# Substitutions in a minibinder against ribosomal protein bS16

The target is small ribosomal subunit protein bS16 from Natranaerobius thermophilus: MAVRMRLKRMGAKKQPSYRIVVADVRAPRDGRFIEELGHYNPTTEPVTLEINEEKAKKWLQEGAKPSQKVRSLLTQAGVVEK

The starting binder is a helical miniprotein of 87 residues: SLEELRLRRLIERVVALAREIIKEVLPEFKKKPEMLKIFKRFIEKVENARSKEEIQRALTELVSLVDKHGAPEFLVDVDEIEDIIDQ

The predicted pose of the binder on its target:
Amino acid sequence: MAVRMRLKRMGAKKQPSYRIVVADVRAPRDGRFIEELGHYNPTTEPVTLEINEEKAKKWLQEGAKPSQKVRSLLTQAGVVEK
Amino acid sequence: SLEELRLRRLIERVVALAREIIKEVLPEFKKKPEMLKIFKRFIEKVENARSKEEIQRALTELVSLVDKHGAPEFLVDVDEIEDIIDQ
């Protein structure tokens, strides 16, 4: 089973707000996900970035592959190195 | 060769998805015409790619440009493109 860390939209298009989720790569992007890792809202000041470090590290160890944007967010949050 | 066929198939899948994104989000592209230009340029780079590495570099540039132009409404679409490339 291939799992990914990816963004899932939770806000309106004018105010995009995202969940950071773990999902099976075969799952529809608007469908079910396995676990929520955090939130990202780039439109707030300061930017909202909340990540459950323990869950994120667990799933990285389990082989979940973050998208490029999610990896960038994990780095900003100090969960992974640059 | 088999590797050349696999690359051609990947190109076809990525380009098809990117074109579908343009069709599905046309109202957003009208509001942000630079994003249409950026996605069309991405399609050109993928169509001319000679390796999977070139496709991955085009994706990295697309992610960077979405961030630079403050267009976070496209982030899920970009993640979807990445899923195909990484299969």

The site on the target combines basic residues (Arg4, Arg6, Arg9, Arg29, Lys65, Lys69), a more hydrophobic patch (Leu7, Pro16, Tyr18, Pro42) and the start of a helix around Ser67 and Gln68. The binder meets it mainly through helix 4, with some help from helix 3.

All the structures and outcomes here come from computation, and none has been measured. Each mutant is compared with the parent, meaning the best design up to that point.

## Around target Gln68 and Lys69

D67G removes the side chain of binder Asp67 in helix 3, which lies against target Lys69 and forms a salt bridge with it. Put simply, D67G is predicted to make this binder stick less tightly. The mutant cannot be placed reliably on the target, so its contacts are unknown. Losing the charge pair is a plausible cause, and glycine also tends to destabilize helices. Asp67 stays.

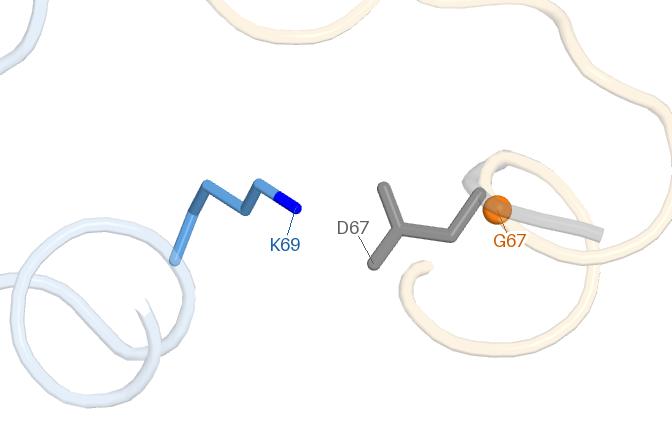
D67G beside target Lys69, with the old side chain in gray, the new residue in orange and the target's residues in blue. Only one of the repeated predictions is pictured each time, with dashes for its possible hydrogen bonds; a bond that most other predictions lack is treated as absent in the text.

E82Q turns an acid in helix 4 into its amide. Binder Glu82 rests against target Ser67 and Gln68 and hydrogen bonds to the Gln68 backbone. If the binder takes on E82Q, its engagement will likely be severely impaired. No trustworthy pose emerges. Glutamine has nearly the shape of glutamate, which points to charge: the exposed backbone NH groups at the start of a helix generally favor a carboxylate.

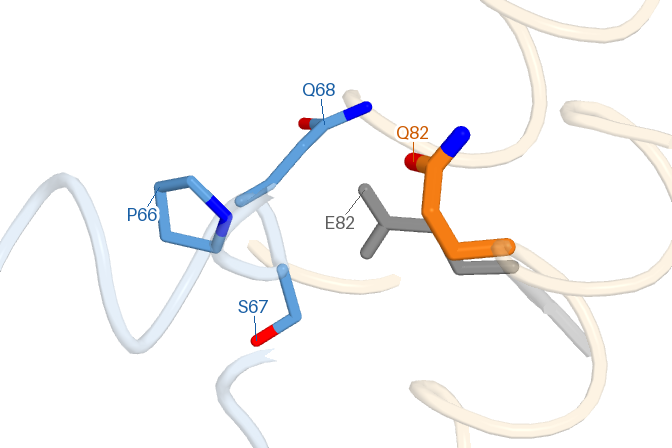
E82Q laid onto the parent's pose, with target Pro66, Ser67 and Gln68.

E82H puts an imidazole ring in place of the same glutamate, the one bonded to the backbone of target Gln68. Under E82H, predicted affinity drops sharply, and the binding mode is again uncertain. Histidine can form hydrogen bonds, but it is mostly neutral and probably a poor stand-in for a carboxylate here. The parent keeps Glu82.

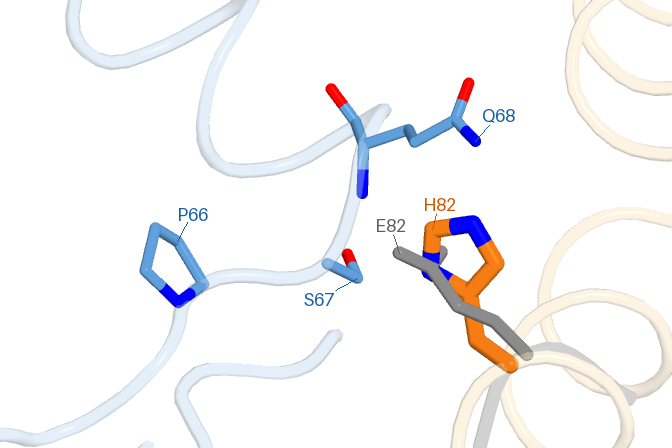
E82H overlaid on the parent's pose, next to target Pro66, Ser67 and Gln68.

L59K places a positive charge in helix 3, where binder Leu59 only grazes target Gln68. This mutant is expected to hold the target less tightly, and is set aside. It has no dependable pose, and so marginal a contact does not explain the loss. Lysine may disturb the binder's own packing or be unwelcome near a basic target.

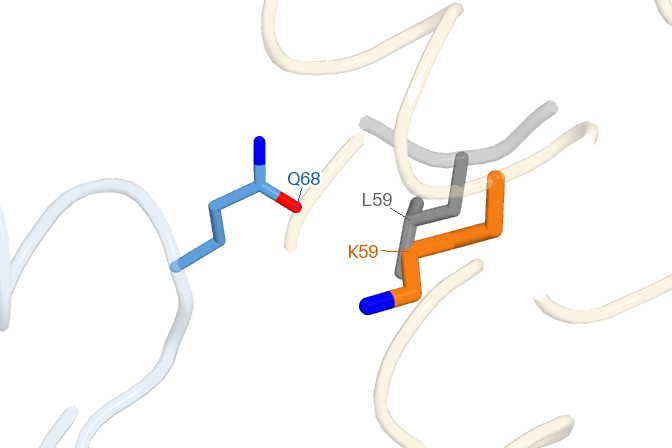
L59K shown with target Gln68.

## Target Arg6, Arg29 and the neighboring surface

E80D shortens binder Glu80 by one methylene and keeps its charge. In the parent, this helix 4 residue leans on target Arg29 without forming a salt bridge. With E80D, engagement will likely be greatly enhanced, and this mutant becomes the parent.

Asp80 still lies against target Arg29 and now forms salt bridges with both Arg6 and Arg29. Other contacts appear along the helix: binder Val76 meets target Lys8, binder Asp79 meets target Arg6, and binder Glu82 pairs with target Arg4. The shorter side chain seems to hold its charge where both arginines can reach it, letting the whole helix seat better.

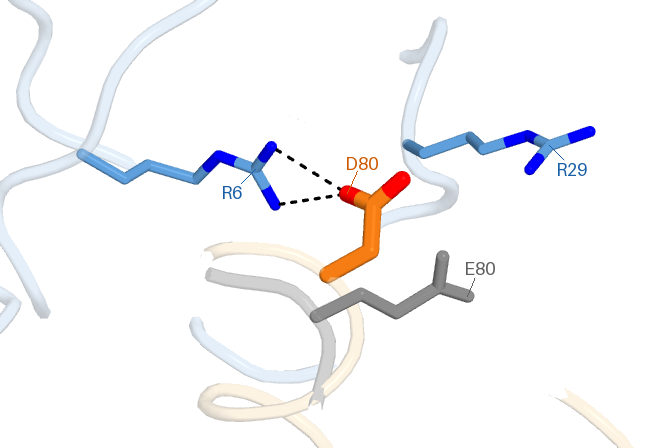
E80D with target Arg6 and Arg29.

E82L makes binder position 82 hydrophobic. In this parent, Glu82 pairs with target Arg4 as well as touching Ser67 and bonding to the Gln68 backbone. Under E82L, computed affinity falls steeply. There is no reliable pose, but leucine can supply neither polar interaction. Amide, ring and hydrocarbon replacements all do badly, which suggests that the negative charge matters, and Glu82 is retained.

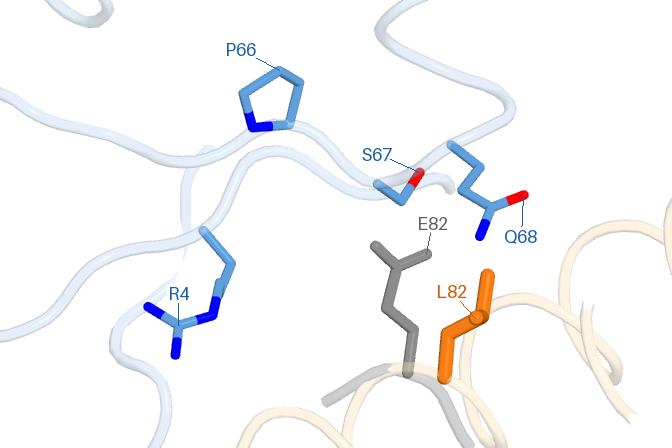
E82L among target Arg4, Pro66, Ser67 and Gln68.

V63K swaps binder Val63, a small helix 3 residue nestled against target Gln68, for a long, positive one. In short, the prediction is a much looser hold on the target. Lys63 finds no lasting partner, and the binder adopts a different pose. Lysine may fit poorly where valine sat, or be repelled by nearby target Lys69. The substitution is dropped.

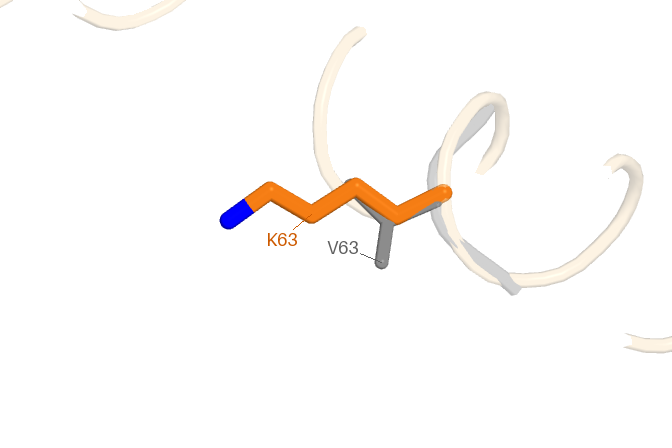
V63K with the old binder laid onto the new pose, and no target residue near enough to draw.

D79T alters the middle of helix 4, where binder Asp79 touches target Arg6 and hydrogen bonds to Ser67 and the backbone of Leu7. If the binder takes on D79T, its engagement will likely suffer badly. Its placement on the target is unresolved. Threonine is neutral and branched, and its single hydroxyl probably cannot link the target's strand and loop as the carboxylate does. Asp79 stays.

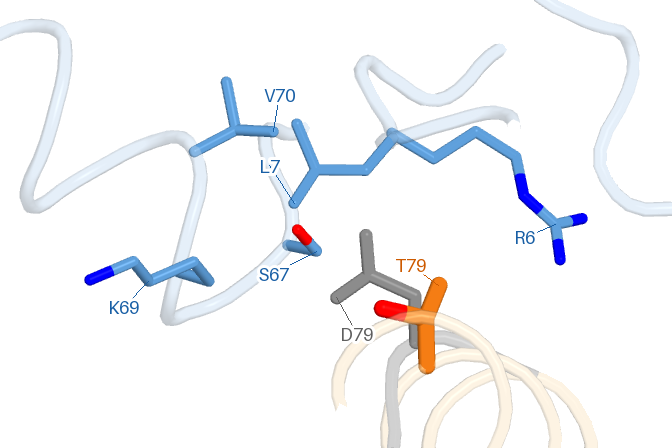
D79T surrounded by target Arg6, Leu7, Ser67, Lys69 and Val70.

## The patch at target Tyr18 and Pro42

P72F introduces an aromatic ring at the start of helix 4. Binder Pro72 sits against target Pro16 and Pro42 and makes a backbone hydrogen bond to Tyr18. Under P72F, modelled affinity moves upward, and the substitution joins E80D in the parent. Phe72 keeps the Tyr18 bond and the Pro42 contact but loses Pro16. With no new partner, the contacts alone do not explain the gain, though the broad ring may cover Pro42 better.

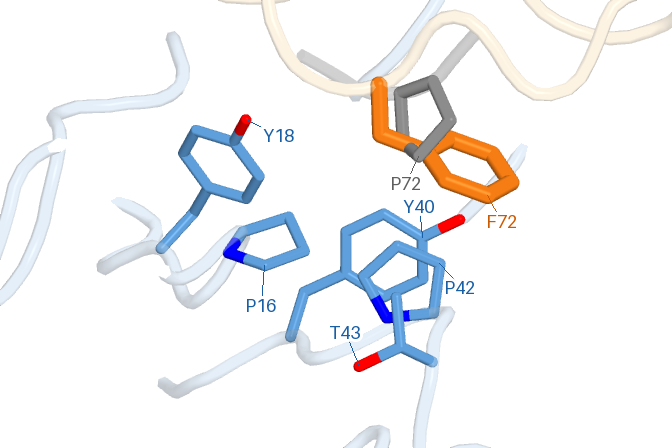
P72F with target Pro16, Tyr18, Tyr40, Pro42 and Thr43.

F72M trades that ring, which rests on target Pro42, for a flexible hydrophobic chain. Put simply, F72M is predicted to weaken binding, so Phe72 remains. Met72 has the same Pro42 contact and the same backbone bond to target Tyr18. The difference may lie in the quality of packing, since aromatic rings stack well on proline and methionine gives up more freedom on binding.

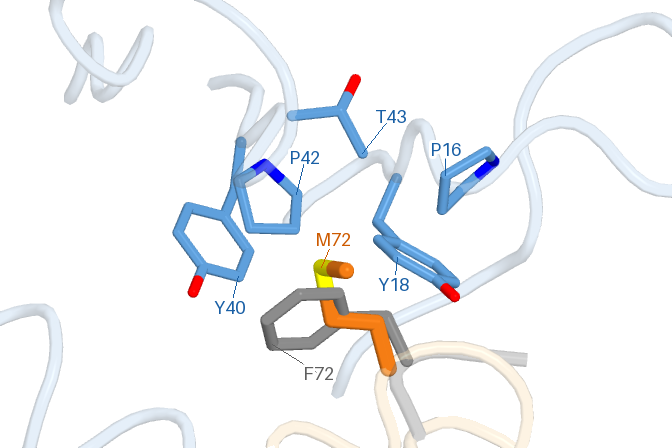
F72M near target Pro16, Tyr18, Tyr40, Pro42 and Thr43.

## Binder helix 1

V25R changes the binder's Val25, which has no consistent contact with the target. With arginine here, engagement will likely be enhanced, and V25R is carried forward with E80D and P72F. The contacts do not account for this: binder Arg25 comes close to the like charge of target Arg9, and binder Glu82 loses its packing against target Gln68. Arginine does favor helices more than valine, so the benefit could lie within the binder.

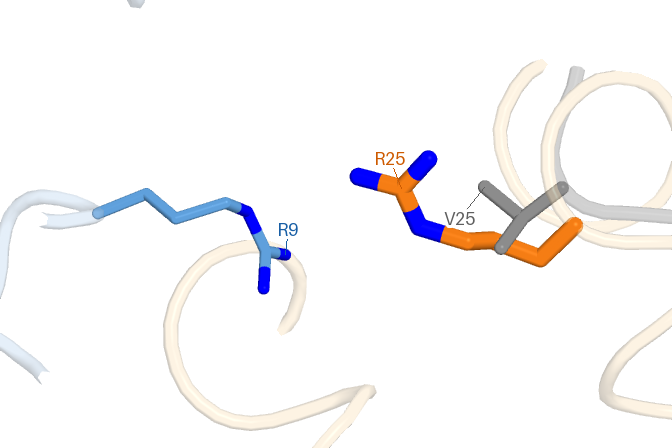
The binder's V25R substitution beside target Arg9.

E24Y replaces binder Glu24, a salt bridge partner of target Arg29, with a neutral aromatic residue. Under E24Y, predicted affinity hardly moves, and the parent is unchanged. Tyr24 only brushes Arg29, while binder Glu82 regains its packing against target Gln68. The bridge may be dispensable because binder Glu20 and Asp80 also pair with that arginine.

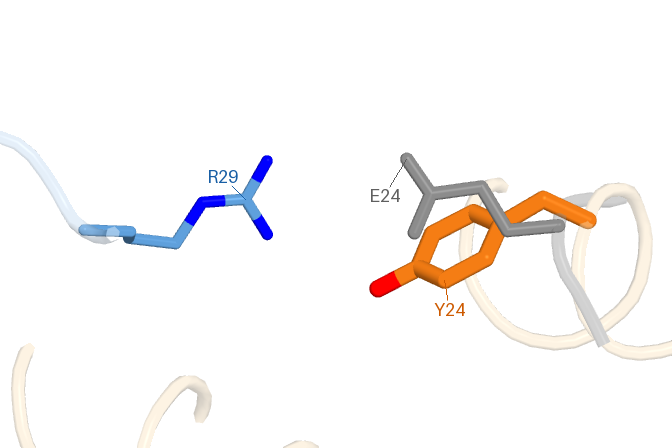
E24Y next to target Arg29.

E20D shortens binder Glu20, the other helix 1 acid paired with target Arg29. This mutant is expected to stick about as tightly as before, and is not adopted. Asp20 has no stable contact with the target, and binder Glu82 again settles against target Gln68. Apparently either helix 1 bridge can be spared, although no mutant removes both.

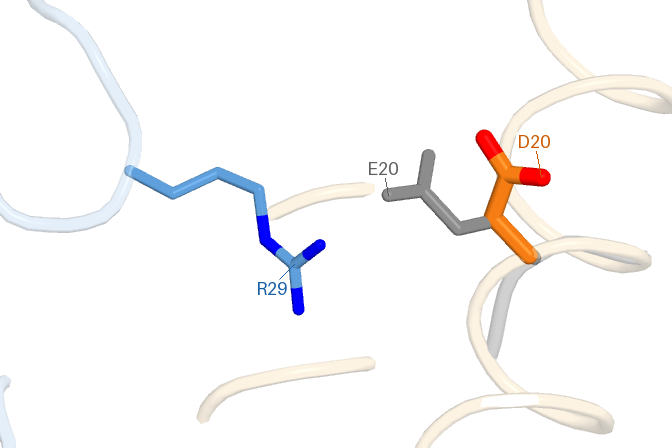
E20D shown with target Arg29.

## Helix 4 opposite target Arg4, Arg6 and Arg29

D80Q puts a longer, neutral amide in place of binder Asp80, which bridges target Arg6 and Arg29. If the binder takes on D80Q, its engagement will likely be greatly impaired, so Asp80 stays.

Gln80 lies against Arg29 but makes neither salt bridge. Nearby contacts shift too: binder Asp79 leaves target Arg6 for Arg29, binder Glu24 loses its bridge to Arg29, and binder Val76 loses its backbone bond to Arg6. Since both glutamate and glutamine trail aspartate, this position appears to need short reach, probably together with the charge.

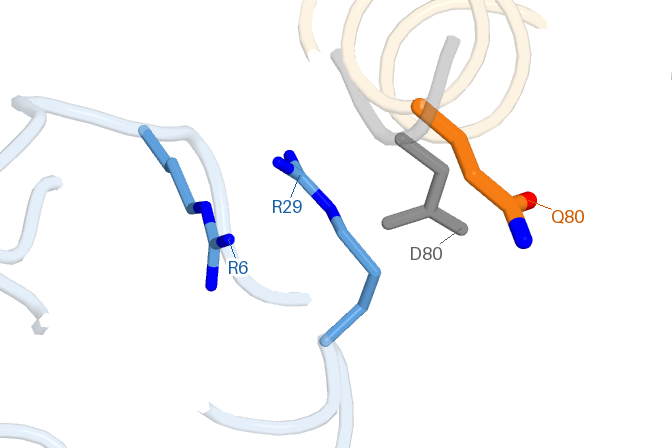
D80Q with target Arg6 and Arg29.

D83S trims binder Asp83 to a small hydroxyl side chain. The aspartate forms salt bridges with target Arg4 and Arg6 and touches the target's Val25. Under D83S, computed affinity moves far downward. Ser83 makes only glancing contact with Arg6, and binder Gln87 no longer rests on target Val25. Losing both charge pairs is the likely cause, and the parent stands.

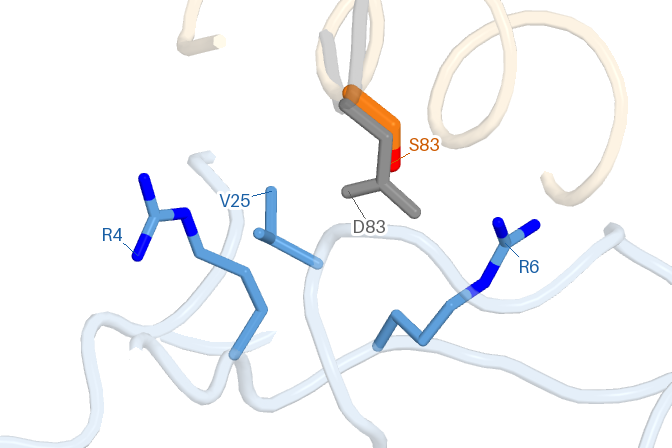
D83S among target Arg4, Arg6 and Val25.

D83N keeps the size of binder Asp83 while removing the charge that pairs with target Arg4 and Arg6. Put simply, the binder is predicted to stick less tightly, and Asp83 is kept. Asn83 lies against target Arg6 and Val25 and hydrogen bonds to the Val25 backbone, while binder Val76 loses its contacts with target Arg6 and Leu7. The amide's contacts may explain why it costs less than serine, but they seem not to replace the salt bridges.

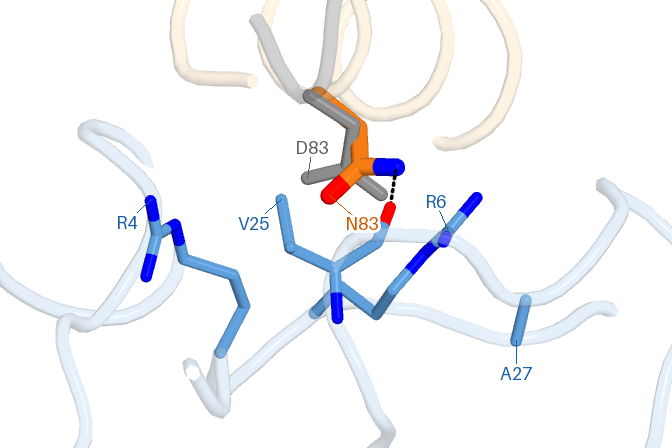
D83N with target Arg4, Arg6, Val25 and Ala27.

## Helix 4 opposite target Pro42

F72M is now made in the parent that carries V25R, where binder Phe72 still touches target Pro42 and bonds through its backbone to Tyr18. With this substitution, engagement will likely be impaired, so Phe72 stays. Met72 again preserves both contacts. The same result in two backgrounds supports the idea that the ring's shape matters.

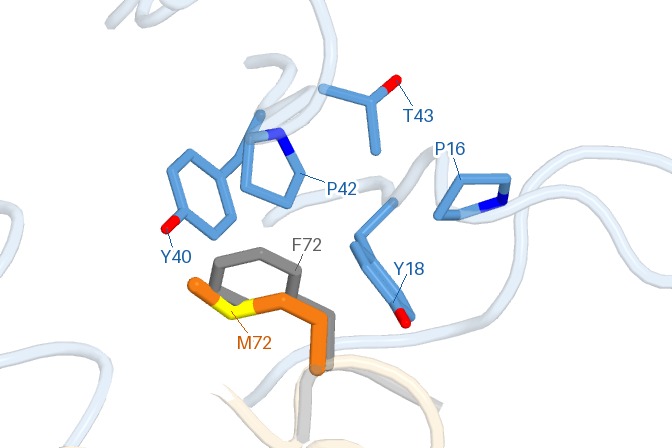
F72M alongside target Pro16, Tyr18, Tyr40, Pro42 and Thr43.

## The whole interface

The best design carries V25R, P72F and E80D. It has a confidently modelled interface and is predicted to bind far better than the starting binder.

Its sequence is: SLEELRLRRLIERVVALAREIIKERLPEFKKKPEMLKIFKRFIEKVENARSKEEIQRALTELVSLVDKHGAFEFLVDVDDIEDIIDQ

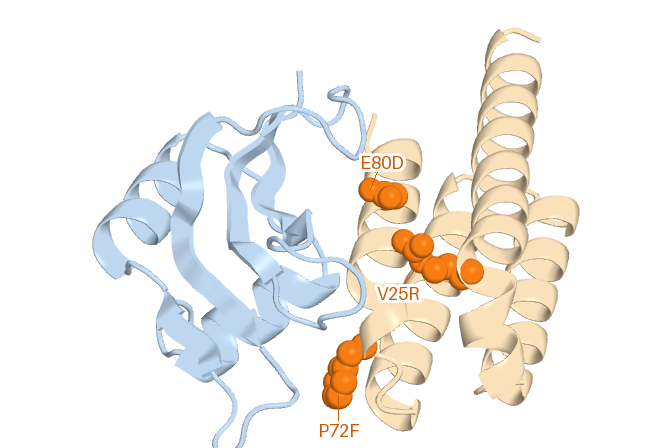
The whole final complex, with the target in pale blue, the binder in pale orange and the V25R, P72F and E80D side chains as orange spheres.

The predictions favor an acidic helix 4 with precisely placed carboxylates. Binder Asp79 links target Leu7 and Ser67, Asp80 bridges target Arg6 and Arg29, Glu82 joins target Arg4 and the Gln68 backbone, and Asp83 pairs with target Arg4 and Arg6. Length matters as well as charge, with aspartate strongly preferred over glutamate at position 80.

At the hydrophobic patch, they favor phenylalanine at binder position 72 over proline or methionine. Binder Leu75 and Val76 cover target Leu7 and Tyr18, though neither is varied here. In helix 3, Asp67 is worth keeping opposite target Lys69. Helix 1 looks more tolerant: Glu20 or Glu24 can give up its salt bridge, and arginine is preferred to valine at position 25 for reasons that remain unclear.

The changes the predictions argue against are neutral side chains at binder positions 79, 80, 82 and 83, glycine at 67, and lysine in place of Leu59 or Val63.